The target is the N-terminal domain of an ATP synthase F1 delta/epsilon subunit from the bacterium Candidatus Purcelliella pentastirinorum. Subunits of this family belong to the central stalk of the enzyme that makes ATP.

Target sequence: MLNLNIFGFENNFSFNNILKIYVMSFYGELCIYPNHSPLLVYVKSGIVLYDNKKQFFISKSLLEIKKNIVTVFTDIIKYDFNINIFSIKFFCK

The binder is a nanobody, a single antibody domain that reaches its target mainly through three loops, CDR1, CDR2 and CDR3.

Starting nanobody: QVQLVESGGALVQPGGSLRLSCAASGFTSSTYMARWYRQAPGKEREWVAGMIVLLEKISYEDSVKGRFTISRDDARNTVYLQMNSLKPEDTAVYYCNVLASGQYWGQGTQVTVSS

Folding the sequences together gives this model.
């Protein structure tokens, strides 16, 4: 299971028992599952989605994966329920 | 084990300057967010300044912009808050906060601005 931390300047959120995480990295769409290798990557401004269920909008960010902990360092975090995630669900199966 | 220790808090006259330090021990990550918070007596803790390492992103709360500067020294594993043109309303306990794979807080350092 993954742990997800989304750290902003004024706000932070943490979630446990996550099965998968989607982000748009600078190298393309990224699906993160448990036991992913260590990674440090820049993330484009856009959606973070976990378990095809909860979504956040984040500004340009830094993402780190270490020992099933996924940490996003960003300055802007927005909560948006209106975005259609249908295509993301098929990509990140 | 990560430990954060703030120092540099003092009694100072209005218009004066202080530099706060936040020394980290047991901390080895090159990727982190550092933040400064403050809490005045009877008030809620408020964010003051923040820095994301590697993104080169720094931001300040409006009331301290132009007077306070957050910085770091990687060789000493230390984050600083330079406070200039201090005002009585800056009186508070100042807390260092570091976010990496987890969240860590220091115990705070008292800053008092009084004539």
């Amino acid at each position: 299971m993954l742990n997800l931390n989304i750290f902003g300047f004024e706000n932070n959120f943490s979630f446990n028992n996550i099965l998968k995480i989607y982000v748009m990295s600078f190298y393309g769409e990224l699906c993160i599952y448990p036991n992913h290798s260590p990674l440090l990557v820049y993330v484009k401004s856009g959606i973070v989605l976990y378990d095809n269920k909860k979504q956040f909008f984040i500004s340009k960010s830094l993402l780190e994966i270490k020992k099933n902990i996924v940490t996003v360092f960003t300055d802007i975090i927005k909560y948006d329920f209106n975005i259609n995630i249908f295509s993301i669900k098929f990509f990140c199966k | 084990q990560v430990q954060l220790v703030e120092s540099g808090g003092a009694l100072v006259q209005p218009g004066g300057s202080l530099r706060l330090s936040c020394a980290a021990s047991g901390f080895t990550s090159s990727t982190y967010m550092a933040r400064w918070y403050r809490q005045a007596p009877g008030k809620e803790r408020e964010w003051v300044a923040g820095m994301i390492v590697l993104l080169e992103k720094i931001s300040y709360e409006d009331s301290v912009k132009g007077r306070f500067t957050i910085s770091r020294d990687d060789a000493r594993n230390t984050v600083y808050l330079q406070m200039n043109s201090l005002k009585p309303e800056d009186t508070a306990v100042y807390y260092c906060n570091v976010l990496a794979s987890g969240q860590y807080w220091g115990q705070g350092t008292q800053v008092t601005v009084s004539s």

Both chains are numbered sequentially as shown, not by an antibody scheme. Structures and outcomes alike are computed here; nobody has measured binding.

The site on the target mixes strands and loops. Target residues F7, F9 and F73 offer aromatic surface, L40 and L62 add aliphatic surface, and E10, E64 and D75 carry negative charge. K60 is a positive charge near the edge. In the starting model, binder M33 and R35 in CDR1 meet the F7 to F9 stretch, I52 in CDR2 rests on F9, F73 and T74, and L55 covers Y42, K60, S61 and L62. Binder K57 pairs with target D75, and L99 in CDR3 touches F7.

## Candidate 1: L99Y

This replacement puts a tyrosine in CDR3 where a leucine touches the target. It is predicted to be neutral, so the running best stays as it is. L99 contacts only F7, while Y99 also reaches T71 and F73. Elsewhere, binder Q103 gains a hydrogen bond with N12, but R35 loses one to the backbone of F9. The larger aromatic ring plausibly finds more surface, with gains and losses roughly offsetting.

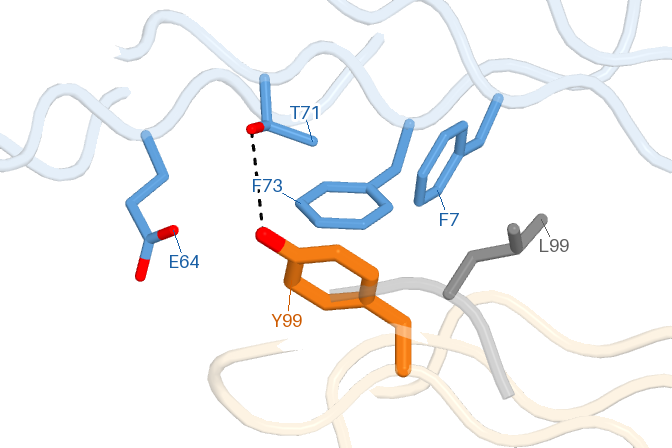
Close-up of L99Y, with the old side chain in gray, the new one in orange and target residues F7, E64, T71 and F73 in blue. Throughout, dashed lines are the polar contacts of just the one model drawn; the text counts only contacts that most of the models share.

## Candidate 2: S59R

Here a small polar residue in CDR2 gives way to a long, positively charged one. The change is computed to be favorable, and S59R is carried forward. S59 only touches F9. R59 keeps that contact, reaches D75, and forms salt bridges with both E10 and D75. Opposite charges attract, which probably accounts for the gain.

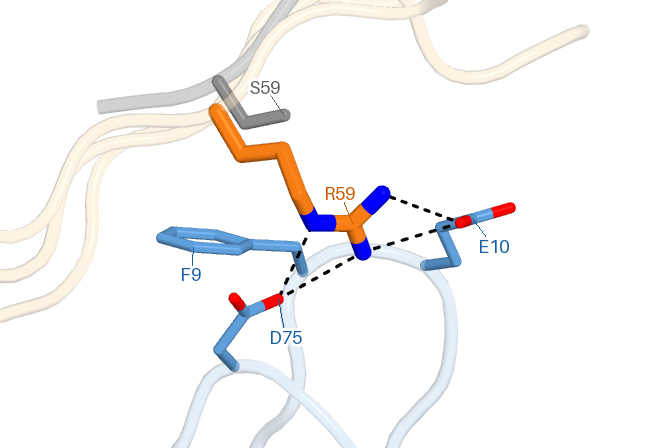
Close-up of S59R beside target residues F9, E10 and D75.

## Candidate 3: M51F

M51 sits in CDR2, and the replacement trades its flexible side chain for an aromatic ring. The calculation finds it tolerated, with no real change in rank, and it is not carried forward. Both M51 and F51 make only marginal contact with F9. A side chain with so little of the target in reach likely has little influence.

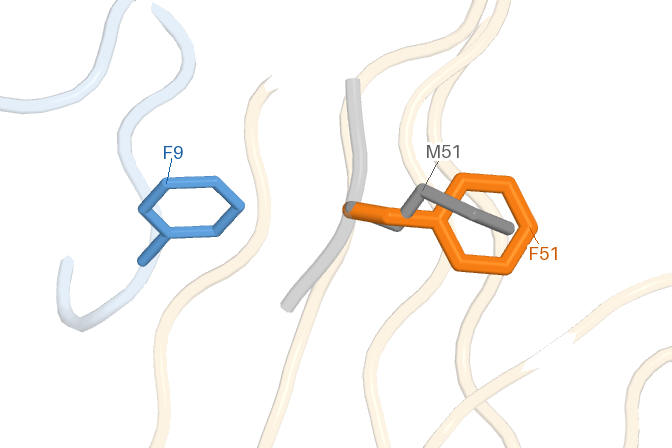
Close-up of M51F beside target residue F9.

## Candidate 4: K57R

This CDR2 replacement swaps one positive side chain for another. It is predicted to be neutral, and K57 stays in the running best. Lysine and arginine make the same modelled contacts: both touch F9 and D75, and both form a salt bridge with D75. Keeping the charge seems to keep the interaction.

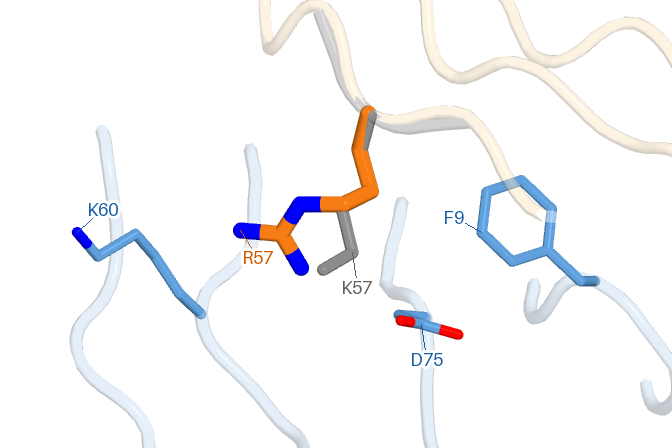
Close-up of K57R beside target residues F9, K60 and D75.

## Candidate 5: Y32R, R35L, S101G

Two replacements fall in CDR1 and one in CDR3. Together they make a better predicted binder, and all three are carried forward. Y32 barely reaches F73, whereas R32 lies against L40, L62 and F73 and forms a salt bridge with E64. L35 still touches F9 but gives up R35's hydrogen bonds to N12 and to the backbone of G8 and F9. Y37 now bonds to the F9 backbone, while W47 loses its own bond there. Position 101 has no steady contact in either version. The new charge pairing with E64 may help, but the three effects cannot be separated.

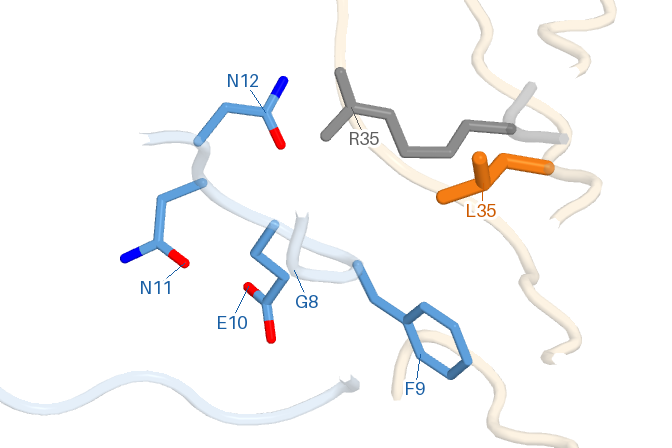
Close-up of R35L beside target residues G8, F9, E10, N11 and N12.

## Candidate 6: G50N, L54R, L55T

All three replacements lie in CDR2, and each introduces a more polar side chain. The set is strongly disfavored by the calculation, so the running best stands. Before the change, G50 is close to F9, L54 touches L62 and uses its backbone to hydrogen-bond with Y42, and L55 covers Y42, K60 and S61. Afterward, the model offers no dependable placement of the nanobody, so no new contacts can be read. Losing two greasy side chains from this patch is a plausible cause, though none of the three is tested alone.

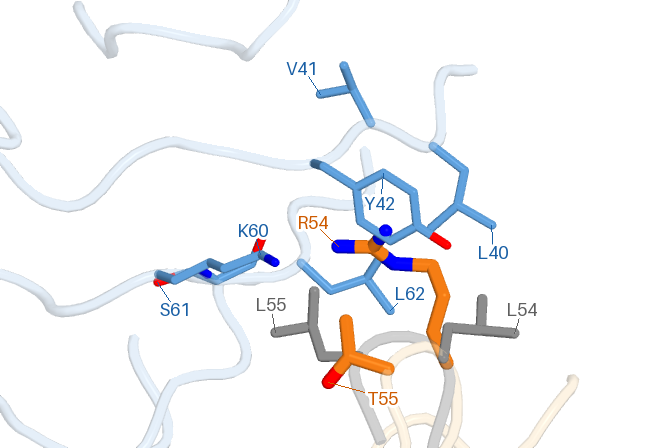
Close-up of L55T and L54R laid onto the earlier design's pose, with target residues L40, V41, Y42, K60, S61 and L62.

## Candidate 7: S30R, R32Y, L35R, R59S

Three of these replacements restore starting residues, and S30R adds a new positive charge in CDR1. The combination is a poorer predicted binder and is set aside. Y32 loses the salt bridge with E64 and nearly all its packing, and S59 loses those with E10 and D75. R35 regains its hydrogen bonds to N12 and to the backbone of G8 and F9, yet the whole still ranks lower. R30 finds no steady partner. The lost charge pairs are a reasonable suspect.

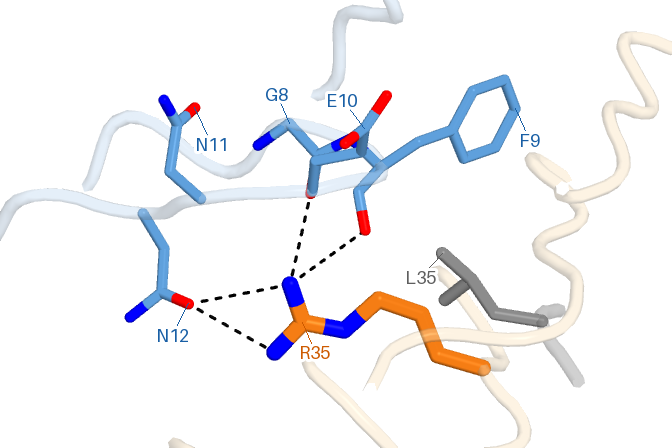
Close-up of L35R beside target residues G8, F9, E10, N11 and N12.

## Candidate 8: R32K, M51E, L55R, R59Q

One replacement in CDR1 keeps its positive charge, while three in CDR2 change charge or polarity. The group is predicted to be strongly deleterious and is not kept. In the running best, R32 pairs with E64, R59 pairs with E10 and D75, and L55 covers Y42, K60 and S61. With all four changes, the predicted arrangement is too uncertain to interpret. L55R brings a positive charge toward K60, and R59Q removes one that faces two acids; either could hurt, but the set does not say which does.

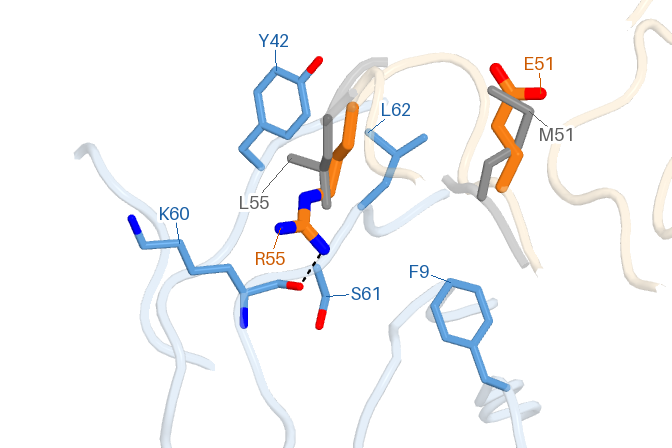
Close-up of L55R and M51E, with target residues F9, Y42, K60, S61 and L62.

## Candidate 9: R32Y, L35R, K57R

The two CDR1 replacements return to starting residues, and K57R reappears in CDR2. This trio is computed to be unfavorable, and the running best is unchanged. R57 keeps its salt bridge with D75 and adds a hydrogen bond to the backbone of K60. R35 also recovers its hydrogen bonds, but Y32 gives up the salt bridge with E64, and L54's backbone loses its bond with Y42. Since K57R alone is neutral in an earlier background, the CDR1 pair is the likelier source of the drop.

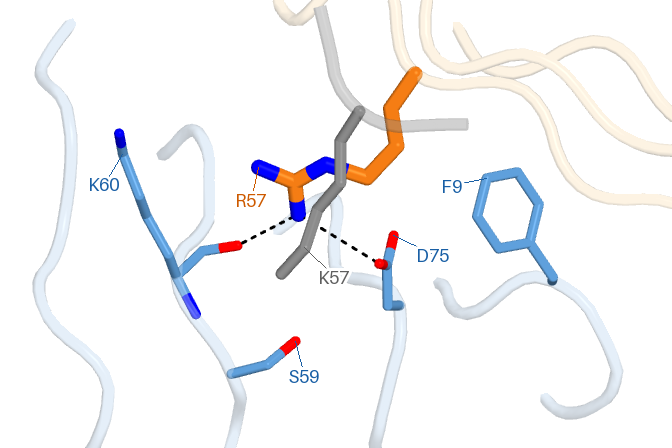
Close-up of K57R beside target residues F9, S59, K60 and D75.

## Candidate 10: S29N, R32Y, L35R, R59S

Again Y32, R35 and S59 return, this time with a new asparagine in CDR1. The combination is predicted to be severely damaging and is dropped. The salt bridges from positions 32 and 59 disappear, while R35 regains its hydrogen bonds around G8, F9 and N12. N29, like S29, makes no steady contact. Lost charge pairing fits the direction of the result, but the contacts do not explain why the fall is so large.

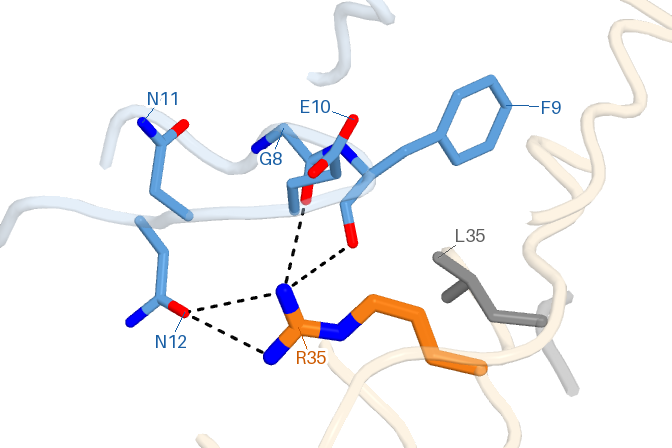
Close-up of L35R beside target residues G8, F9, E10, N11 and N12.

## Candidate 11: I52Y

This single replacement puts a bulky aromatic residue in the middle of CDR2. It is computed to be highly unfavorable, and I52 stays. Isoleucine lies against F9, F73 and T74. With tyrosine, the model no longer commits to a binding arrangement. The extra size may simply not fit, and here no other edit shares the blame.

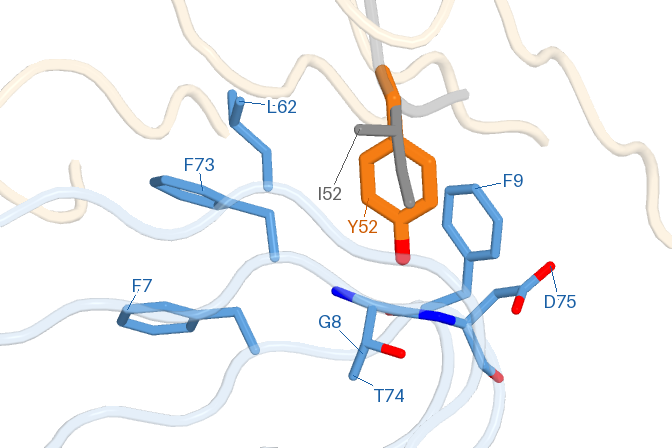
Close-up of I52Y, with target residues F7, G8, F9, L62, F73, T74 and D75.

## Candidate 12: R32Y, L35K, G50K, I52T

Two replacements fall in CDR1 and two in CDR2. The calculation heavily disfavors the set, which is not carried forward. K50 gains a salt bridge with E10 and a hydrogen bond to the backbone of F9. Against that, Y32 loses the E64 pairing, T52 keeps only faint contact with F9 and F73, and K35 is similarly marginal. The nanobody also shifts on the target, and W47 leaves F9. One new charge pair evidently does not make up for the combined losses.

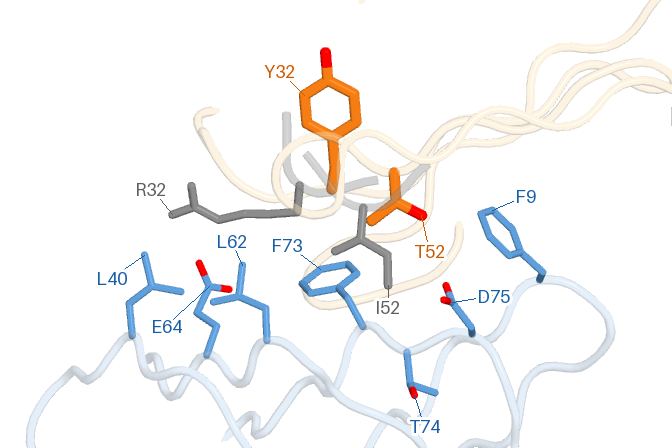
Close-up of I52T and R32Y, with target residues F9, L40, L62, E64, F73, T74 and D75.

## Candidate 13: G50A, L55V, R59G

Three CDR2 replacements make modest changes at 50 and 55 and a drastic one at 59. Together they are predicted to be very damaging, and the running best remains. R59 supplies salt bridges with E10 and D75, and glycine has no side chain to replace them. L55V only trims a greasy contact over Y42, K60 and S61. The altered nanobody gets no reliable placement, and loss of the arginine is a plausible contributor, not an isolated cause.

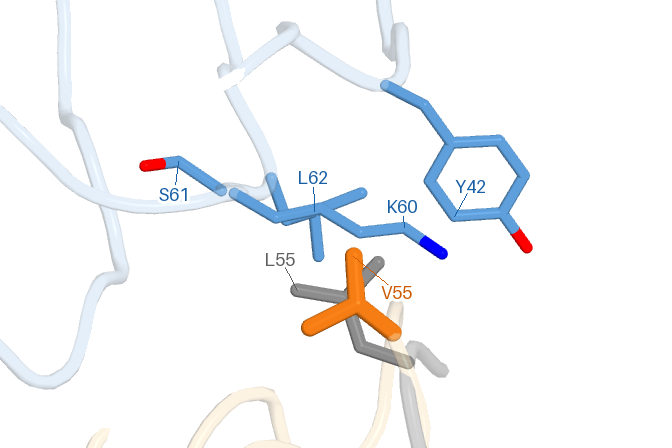
Close-up of L55V laid onto the earlier design's pose, with target residues Y42, K60, S61 and L62.

## Candidate 14: M33D, I52M, L54I, R59I

One CDR1 and three CDR2 positions change at once. This is a far poorer predicted binder, and none of the four is kept. M33 lies among F7, G8, F9 and F73, where an aspartate would bring negative charge to a largely aromatic surface. R59I also removes the partner of E10 and D75. The model cannot settle on how the nanobody sits, so the individual costs stay unknown.

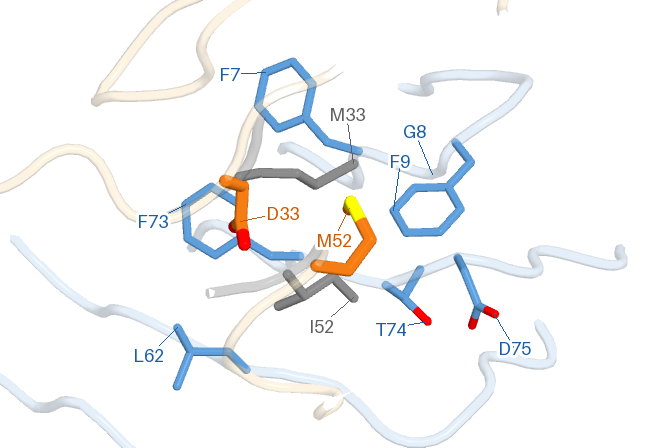
Close-up of M33D and I52M laid onto the earlier design's pose, with target residues F7, G8, F9, L62, F73, T74 and D75.

## Candidate 15: L54S, K57Y, L99A, G102Y

Two replacements are in CDR2 and two in CDR3. The group is predicted to be advantageous, and all four enter the running best. S54 keeps the backbone hydrogen bond with Y42 and touches Y42 in place of L62. Y57 exchanges the salt bridge with D75 for a hydrogen bond and also rests on F9. A99 retains contact with F73 but not F7, while Q103 now touches F7 and hydrogen-bonds with N12. Y102 has no steady contact. Tyrosine can offer both a ring and a polar group, which may suit F9 and D75, but credit belongs to the set.

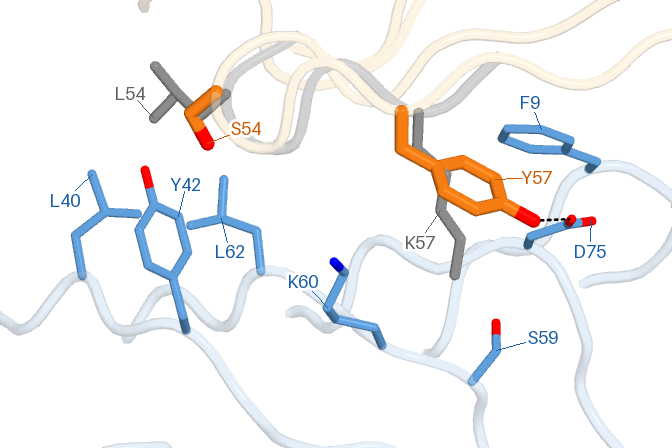
Close-up of K57Y and L54S, with target residues F9, L40, Y42, S59, K60, L62 and D75.

## Candidate 16: I52V, L55R, Y57F, R59S

Four CDR2 replacements touch most of the loop's contact surface. They are predicted to be markedly deleterious, and the running best holds. Y57F removes the group that hydrogen-bonds with D75, R59S removes the salt bridges with E10 and D75, and L55R puts a positive charge near K60. I52V is only a small trim. No trustworthy arrangement emerges, and weaker pairing with the acids is one likely factor among several.

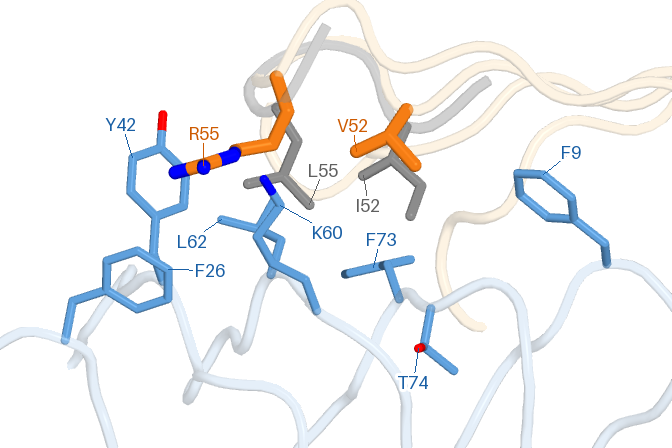
Close-up of L55R and I52V laid onto the earlier design's pose, with target residues F9, F26, Y42, K60, L62, F73 and T74.

## Candidate 17: R59I

This time position 59 changes alone, from a charged residue to a greasy one. The replacement is strongly disfavored by the calculation, so R59 stays. Arginine touches F9 and D75 and forms salt bridges with E10 and D75. Isoleucine cannot form them, and the model loses confidence in the whole arrangement. A greasy side chain facing two acids is probably a poor match.

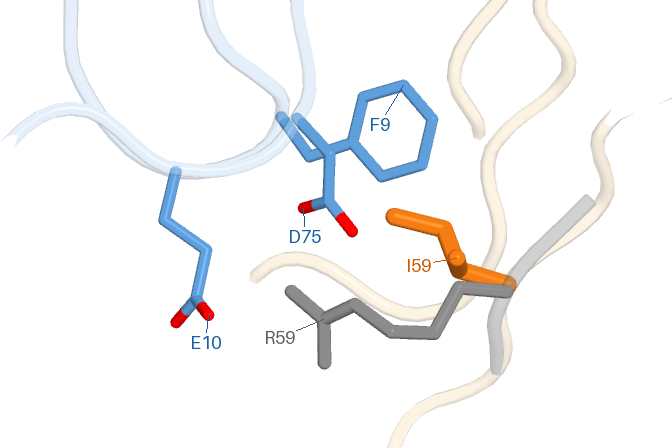
Close-up of R59I laid onto the earlier design's pose, with target residues F9, E10 and D75.

## Candidate 18: I52T

The last replacement exchanges isoleucine in CDR2 for the smaller, more polar threonine. It is predicted to be highly damaging, and I52 is retained. I52 rests on F9 and T74 in the running best. With T52, no convincing placement is found. Threonine offers less greasy surface to F9, which may be the reason.

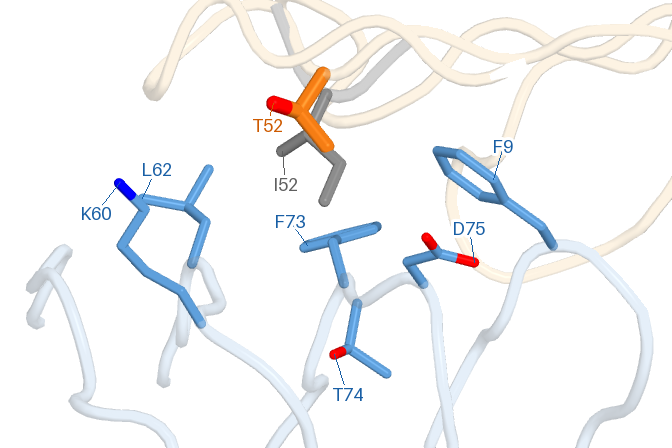
Close-up of I52T laid onto the earlier design's pose, with target residues F9, K60, L62, F73, T74 and D75.

## The overall best

The best design is the one reached with candidate 15. It carries S59R, then Y32R, R35L and S101G, then L54S, K57Y, L99A and G102Y. It is a far better predicted binder than the starting nanobody, with a confidently modelled interface.

Final nanobody: QVQLVESGGALVQPGGSLRLSCAASGFTSSTRMALWYRQAPGKEREWVAGMIVSLEYIRYEDSVKGRFTISRDDARNTVYLQMNSLKPEDTAVYYCNVAAGYQYWGQGTQVTVSS

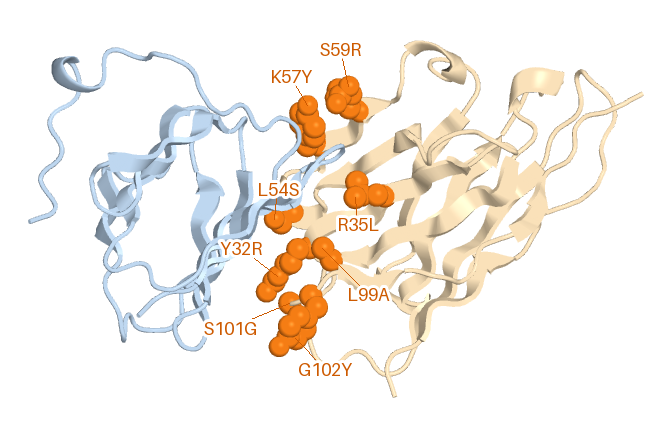
The whole final complex, with the target in pale blue, the binder in pale orange and the side chains that differ from the start as orange spheres.

## What this target wants from a binder

The predictions favor positive charge where the target is acidic. Arginine at binder position 59, facing E10 and D75, has the clearest support: S59R helps alone, and R59I hurts badly alone. Serine there can still give a modelled complex, but a lower-ranked one. Arginine at 32, facing E64, is also favored, though always tested alongside a change at 35, where leucine is its partner in the best design.

Position 52 wants isoleucine against F9. Tyrosine and threonine each fail alone, so both added bulk and added polarity look risky. Position 55 appears to want leucine over Y42, K60 and S61; threonine, arginine and valine appear only in failing groups, so that advice is less certain. The same caution applies to keeping methionine at 33 near the phenylalanines and glycine at 50.

Other positions are more forgiving. At 57, lysine and arginine are interchangeable in the one direct test, and tyrosine belongs to a successful group; all three interact with D75. At 99, leucine and tyrosine rank alike, and alanine is acceptable in the best design. At 54, serine works within its group, and the hydrogen bond to Y42 comes from the backbone. Phenylalanine at 51 changes little.

The main things to avoid are stripping the charge from 59, reshaping 52, and changing several CDR2 contacts at once. New contacts alone are not a safe guide: restored hydrogen bonds at 35 and a new salt bridge from 50 both appear in designs predicted to be worse.